Engineer: The target is a bacterial DUF2442 domain-containing protein: MESVIQVLPKDNYKLELWFDTGEHRLFDMSPYLNKGVFIKLKDRALFDQAYVGLGTVCWPGELDVAPETLYDRSTALG

The starting nanobody is: QVQLVESGGGVVQTGDSLMLSCTVSGHISGTYAYGWFRQTPRKQREFVAAIRSSGGRTIYGNSVKGRFTVSRDNAKNMVYLRMNSLKPEDTAVYFCAVSNVLSLAELKNPDADYWGQGTQVTVSS

This is the structural model for those sequences.
């Protein structure tokens, strides 16, 4: 499992991710914002509070995303 | 195809500790997590705890935070619930469950893909 070590929320519901593999990747959260638990992340104030917890991205309110999804569905940044 | 079997339930006294075990068999693919739930007569199932299948992330129901600990041993296909400082209000049938989830928060709804049959825990005063 590739673990996230740093996250930076970006415009258009994107997340810049740095992994323990040394990889720098971009993840688009927008396809998931219509799923029930993720709907509240449409609020930019909440989305912008993304943080790393135990190798993945978390938000206040005990919300997280599976680390496998973050790695497998992100795209590499140069 | 997936089976879950809980064990370790019983009758204990207020303040006691108890550990429940869940044996998981069958093939589970995707991003999955294990959950513990409990139910009393005439009430809906209450979320107790969840743990992701990989990594160490856990979440707990508010009524059990600080008292219960969920853990797993993937080599043995086991999930555990350690219950400390038990109260009469913890009396319930406890269920192990597994589901494919993108977020652990999805398990707060008691709507998992696979369920065990449950084990009774009774806490006497």
């Amino acid at each position: 499992m590739e673990s996230v070590i740093q996250v930076l929320p970006k415009d258009n519901y994107k997340l810049e991710l740095w992994f323990d593999t040394g990889e720098h990747r971009l993840f688009d959260m927008s396809p998931y914002l219509n799923k029930g638990v993720f709907i509240k992340l449409k609020d930019r104030a909440l989305f912008d509070q993304a943080y790393v917890g135990l190798g993945t991205v978390c938000w206040p309110g005990e919300l997280d995303v599976a680390p496998e999804t973050l790695y497998d569905r992100s795209t590499a940044l140069g | 195809q997936v089976q879950l079997v809980e064990s370790g339930g019983g009758v204990v006294q207020t303040g006691d500790s108890l550990m429940l075990s869940c044996t998981v068999s069958g093939h589970i693919s995707g991003t999955y997590a294990y959950g513990w739930f409990r139910q009393t007569p005439r009430k809906q199932r209450e979320f107790v705890a969840a743990i992701r299948s990989s990594g160490g992330r856990t979440i707990y129901g508010n009524s059990v935070k600080g008292r219960f600990t969920v853990s797993r041993d993937n080599a043995k296909n086991m999930v555990y619930l350690r219950m400390n400082s038990l109260k009469p209000e913890d009396t319930a049938v406890y269920f192990c469950a597994v589901s494919n989830v993108l977020s652990l928060a999805e398990l707060k709804n008691p709507d998992a893909d696979y369920w065990g049959q449950g084990t009774q825990v009774t806490v006497s005063s």

Where do they meet?

Analyst: Numbering each chain sequentially, the site centers on the target's stretch from Glu62 to Thr69, beside Tyr32, Val37 and Phe38. The binder's CDR2 and CDR3 make most of the contacts, with help from CDR1 and the framework. All structures and effects on binding here come from computation, not experiment.

Engineer: Each round alters the template, the best binder so far. What does Ile59 to Tyr in CDR2 do?

Analyst: Predicted binding is far weaker. Isoleucine rests against the target's Glu62, whereas tyrosine yields no reliable model of the complex. The ring may be too bulky here.

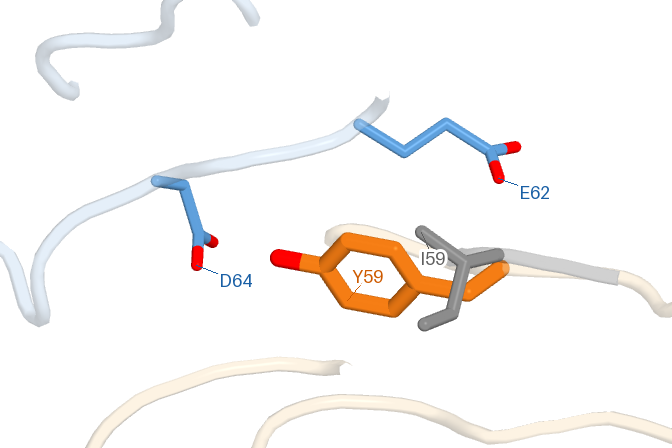
Ile59 to Tyr, overlaid on the earlier pose near target Glu62 and Asp64, with the old side chain gray, the new orange and target residues blue. Only one of the repeated predictions is pictured each time, with dashes for its possible hydrogen bonds; a bond that most other predictions lack is treated as absent in the text.

Engineer: And Gly55 to Met, in the same loop?

Analyst: Predicted binding is essentially unchanged. Glycine only grazes the target's Met1, while methionine lies against Met1, Ser3 and Pro67. The added contact brings no evident gain, so glycine stays.

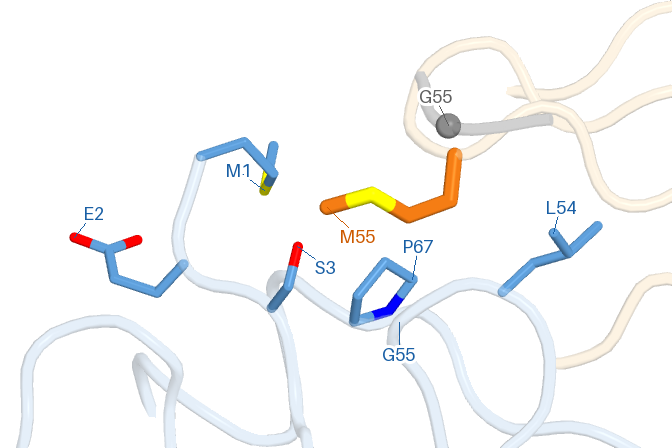
Gly55 to Met, with target Met1, Ser3 and Pro67.

Engineer: What about Ser103 to Gly in CDR3?

Analyst: It is predicted to diminish binding. Serine sits against the target's Phe38 and hydrogen-bonds to both the side chain and backbone of Asp64. Glycine hardly reaches either residue, and neighboring contacts shift. The hydroxyl probably helps anchor the loop.

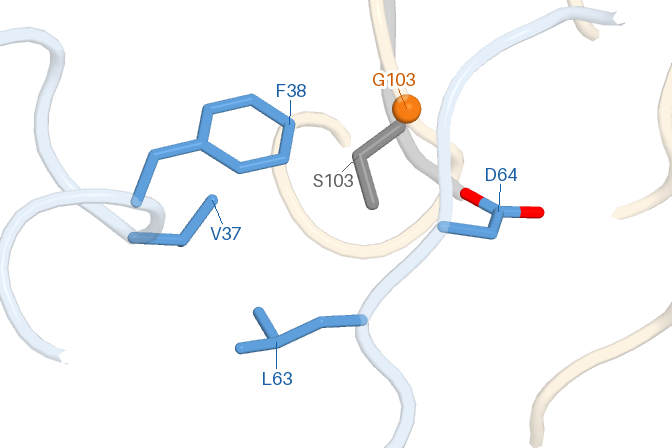
Ser103 to Gly, with target Phe38 and Asp64.

Engineer: How does Glu106 to Asp in CDR3 fare?

Analyst: It is predicted to destabilize the complex greatly. Glutamate contacts the target's Val37. The shorter aspartate keeps that contact, adds Gly36 and hydrogen-bonds to the Val37 backbone, so the contacts do not explain the loss.

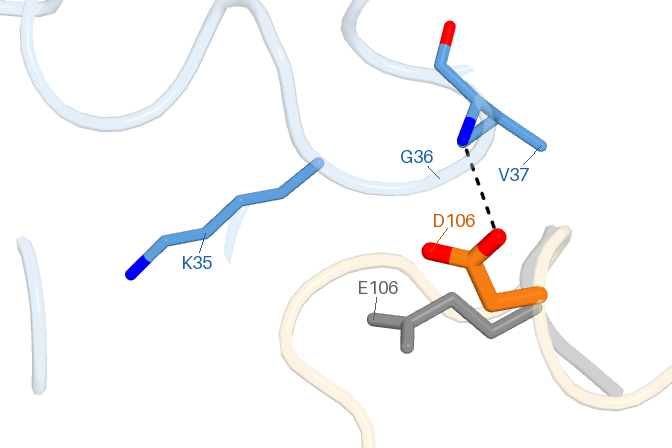
Glu106 to Asp, with target Gly36 and Val37.

Engineer: What happens with Leu102 to Ala in CDR3?

Analyst: This is expected to be a much weaker binder. Leucine nestles among the target's Tyr32, Lys35, Phe38 and Thr69. Alanine preserves the backbone hydrogen bond with Ala66, but of those four touches only Phe38, probably leaving a hydrophobic patch underfilled.

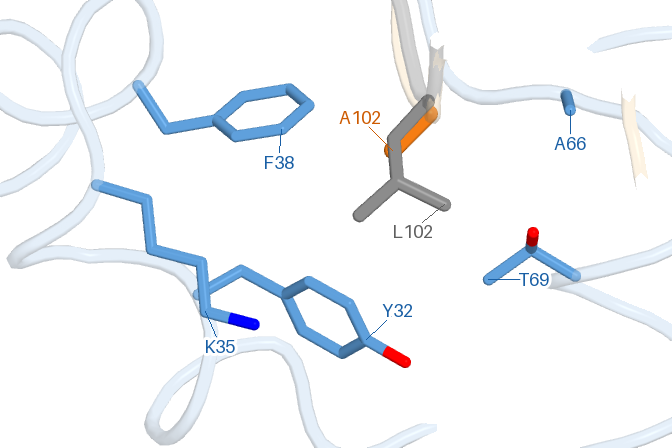
Leu102 to Ala, with target Tyr32, Lys35, Phe38, Ala66 and Thr69.

Engineer: And Leu104 to Asp, also in CDR3?

Analyst: The variant is far less likely to bind, by the model. Leucine's backbone hydrogen-bonds to the target's Asp64, and with aspartate no dependable pose emerges. Charge repulsion could contribute, as could losing a side chain that supports the loop's shape.

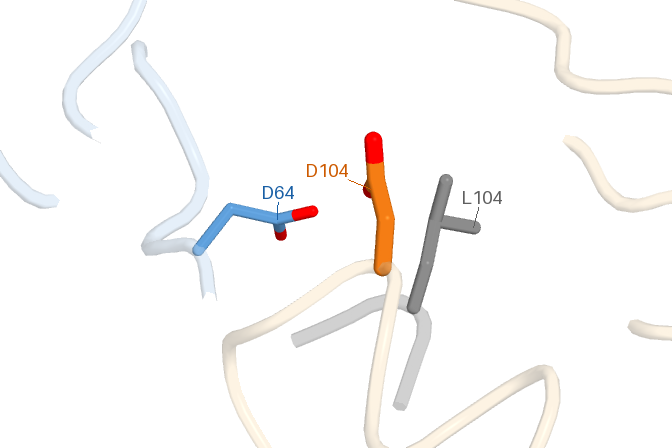
Leu104 to Asp, with target Asp64.

Engineer: What does Leu102 to Trp do?

Analyst: It is predicted to diminish binding sharply. Tryptophan keeps most of leucine's contacts on the target, trading Lys35 for Arg73, but the binder's Thr31 comes away from target Ala66 and Glu68. Together with alanine, this suggests the patch suits a mid-sized side chain.

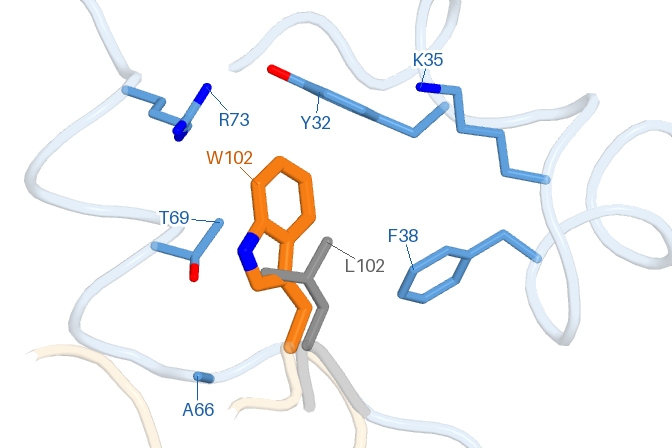
Leu102 to Trp, with target Tyr32, Phe38, Thr69 and Arg73.

Engineer: How about Lys108 to Tyr in CDR3?

Analyst: Predicted binding is weaker. Lysine forms a salt bridge with the target's Glu62, and tyrosine replaces it with a hydrogen bond. A neutral donor seems a poorer partner for this carboxylate than a positive charge.

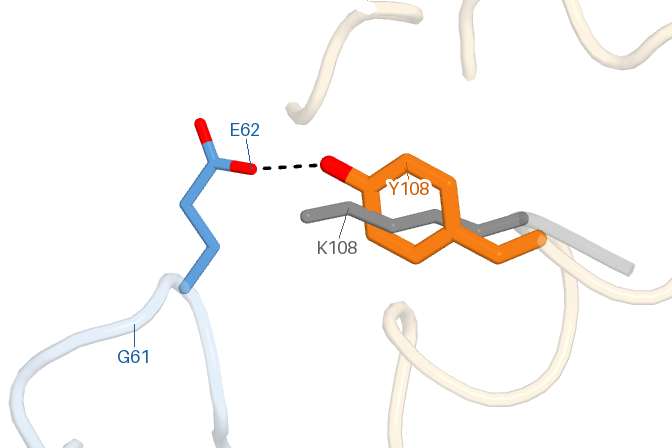
Lys108 to Tyr, with target Gly61 and Glu62.

Engineer: What comes of Ala105 to Leu in CDR3?

Analyst: It is predicted to boost binding, and this design becomes the template. Alanine touches only the target's Val37, while leucine reaches Leu63 as well. Covering both nonpolar side chains plausibly shields more hydrophobic surface from water.

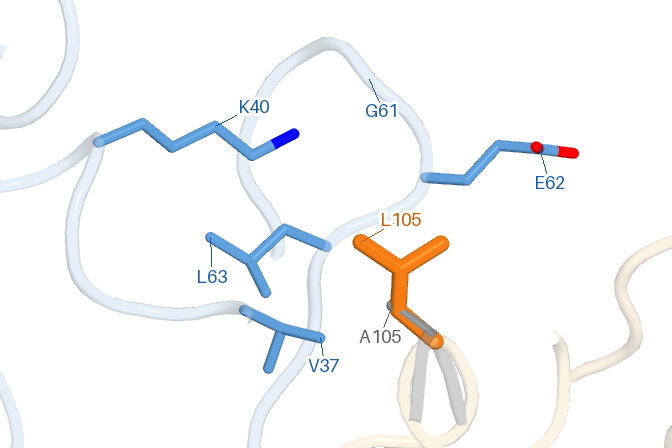
Ala105 to Leu, with target Val37 and Leu63.

Engineer: And Lys108 to Arg?

Analyst: Predicted binding holds about level, so lysine remains. Both residues form the salt bridge with the target's Glu62. Given the tyrosine result, charge appears to matter more than which basic group supplies it.

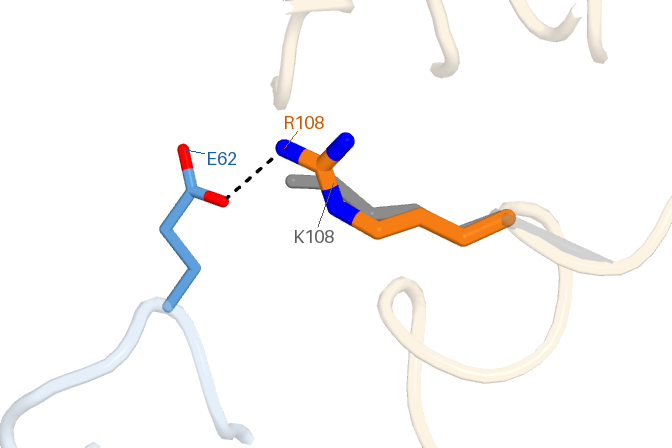
Lys108 to Arg, with target Glu62.

Engineer: What about Thr31 to Glu in CDR1?

Analyst: The substitution makes little difference to predicted binding and is not kept. Glutamate retains threonine's contact with the target's Ala66 and adds a hydrogen bond to Thr69. That bond may merely replace one with water.

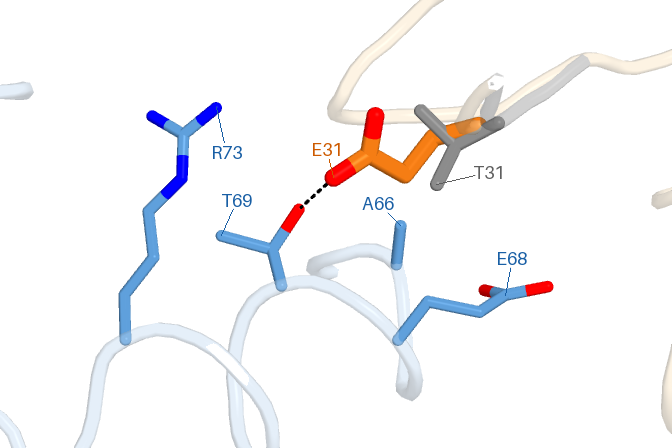
Thr31 to Glu, with target Ala66, Glu68 and Thr69.

Engineer: How does Leu104 to Asp behave now that the binder carries Leu105?

Analyst: Predicted binding is again far weaker. The template has the backbone hydrogen bond to the target's Asp64, while the variant has no trustworthy pose. The extra hydrophobic contact next door does not compensate.

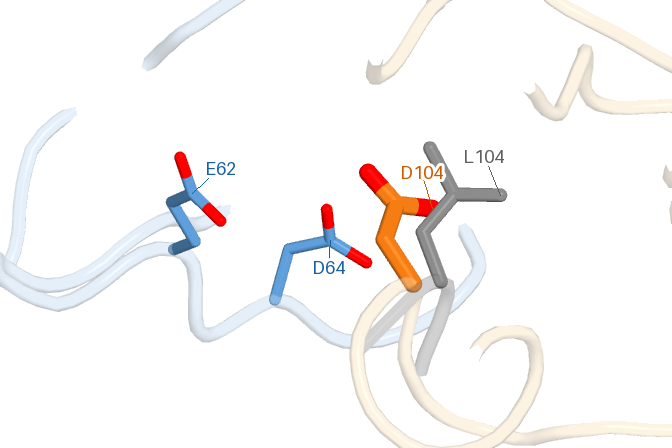
Leu104 to Asp, with target Glu62 and Asp64.

Engineer: What does Gly55 to Asn do?

Analyst: It is predicted to stabilize the complex and is carried into the template. Where glycine just brushes the target's Met1, asparagine packs against it and hydrogen-bonds to the backbone of target Leu54. Methionine makes no such bond, so this may explain the gain, which comes even though the binder's Arg52 loses its salt bridge with target Asp64.

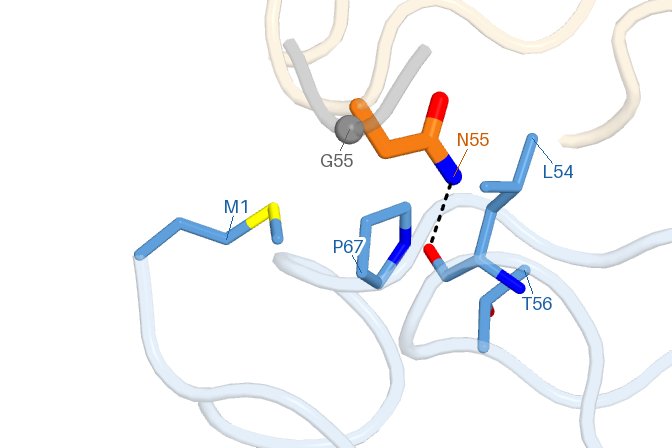
Gly55 to Asn, with target Met1 and Leu54.

Engineer: And Leu104 to Phe?

Analyst: This is expected to be a far weaker binder. No convincing pose remains in which to trace leucine's backbone bond to the target's Asp64. Phenylalanine is neutral and hydrophobic, so charge cannot be the whole story here. Leucine's shape probably matters, though the contacts do not show how.

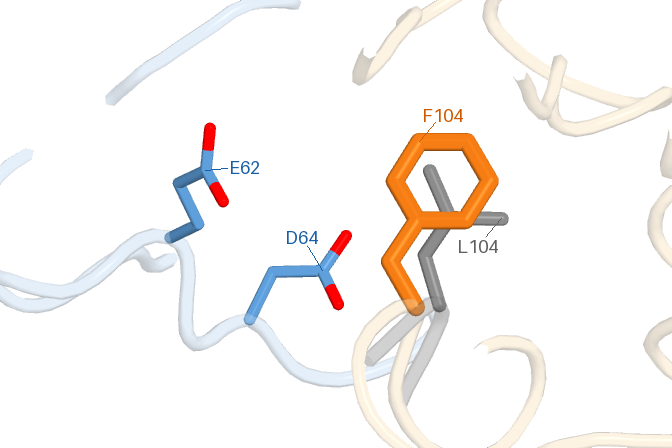
Leu104 to Phe, with target Glu62 and Asp64.

Engineer: What happens with Asn55 to Met?

Analyst: It is predicted to destabilize the complex, so asparagine stays. Methionine spreads over the target's Met1, Ser3 and Pro67, and the binder's Arg52 regains its salt bridge, but the bond to target Leu54 disappears. That well-placed hydrogen bond seems worth more than broader packing.

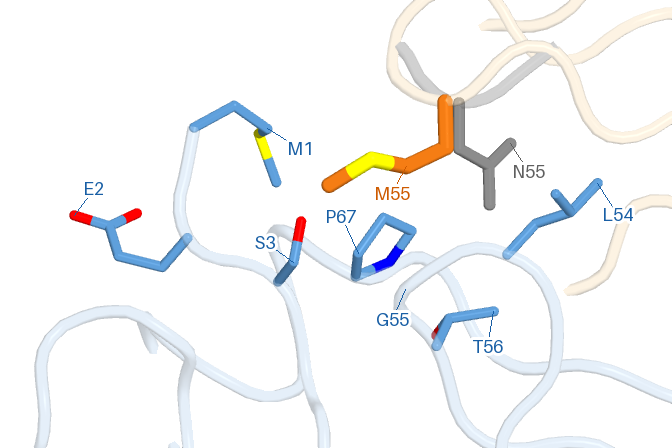
Asn55 to Met, with target Met1, Ser3, Leu54 and Pro67.

Engineer: How does Leu102 to Val fare?

Analyst: Predicted binding is about the same, and the template keeps leucine. Valine gives up the target's Thr69 but holds Tyr32, Phe38 and the backbone bond with Ala66. Reaching both aromatic rings without tryptophan's bulk may be enough.

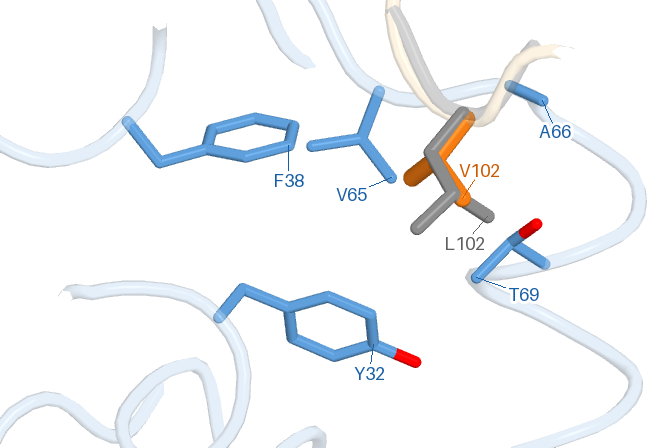
Leu102 to Val, with target Tyr32, Phe38, Ala66 and Thr69.

Engineer: What about Leu104 to Pro?

Analyst: The variant is less likely to bind, by the model. Proline has no backbone NH to donate and scarcely touches the target's Asp64, so leucine's hydrogen bond is lost. The binder's Thr31 and Arg52 gain contacts, apparently without making up for it.

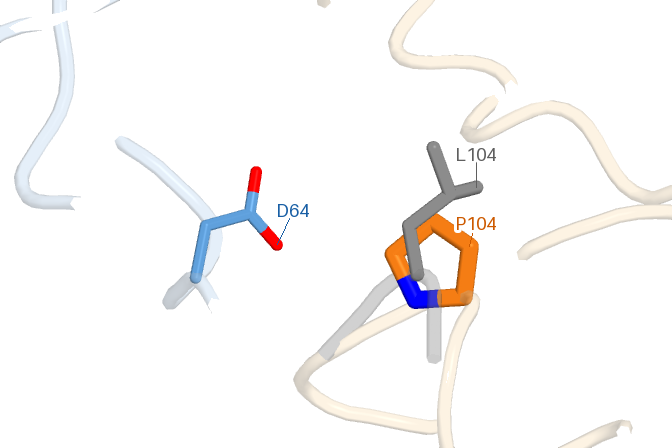
Leu104 to Pro, with target Asp64.

Engineer: And Gly56 to Thr in CDR2?

Analyst: Predicted binding is weaker. Both residues only skim the target's Leu54. The binder's Arg57 loses its packing against that leucine, while Arg52 recovers its bridge to target Asp64. The loop may need glycine's backbone freedom to position Arg57.

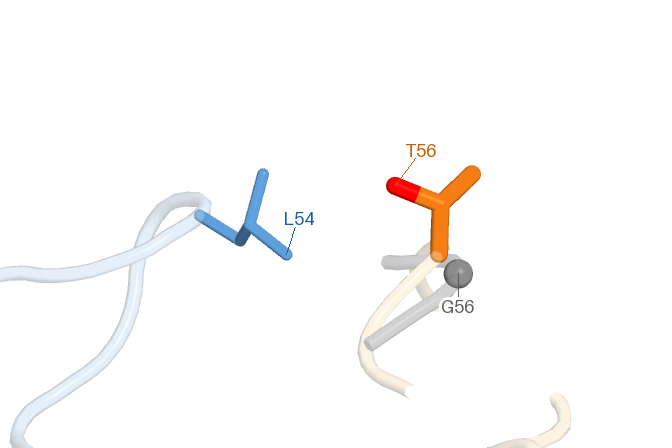
Gly56 to Thr, with target Leu54.

Engineer: Which design is best overall?

Analyst: The one combining Ala105 to Leu with Gly55 to Asn. Its predicted binding is far stronger than the starting nanobody's, and its interface is modelled with confidence.

Its sequence is: QVQLVESGGGVVQTGDSLMLSCTVSGHISGTYAYGWFRQTPRKQREFVAAIRSSNGRTIYGNSVKGRFTVSRDNAKNMVYLRMNSLKPEDTAVYFCAVSNVLSLLELKNPDADYWGQGTQVTVSS

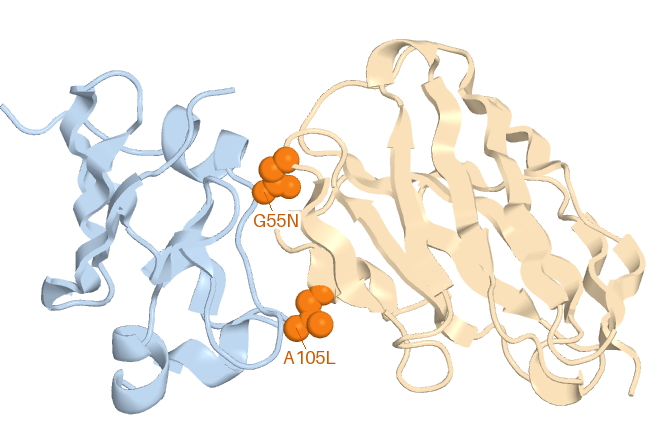
The final complex, with the target pale blue, the binder pale orange and the substituted side chains as orange spheres.

Engineer: So what does this target want from a binder?

Analyst: The predictions favor a CDR3 that combines fitted hydrophobic packing with precise polar contacts. That means leucine or valine at 102 against the target's Tyr32 and Phe38, and leucine at 105 across its Val37 and Leu63. The binder's Ser103 and the backbone of Leu104 hold target Asp64, while lysine or arginine at 108 pairs with target Glu62. In CDR2, they favor asparagine at 55 to reach the target's Leu54 backbone, with Gly56 and Ile59 retained. The binder's Arg57 and Lys65 also form salt bridges to target Asp64 and Glu62, though neither is varied.

They disfavor very small or very large residues at 102, removing the hydroxyl at 103, aspartate, phenylalanine or proline at 104, shortening Glu106, and tyrosine at 59 or 108. Extra contacts alone do not ensure stronger predicted binding.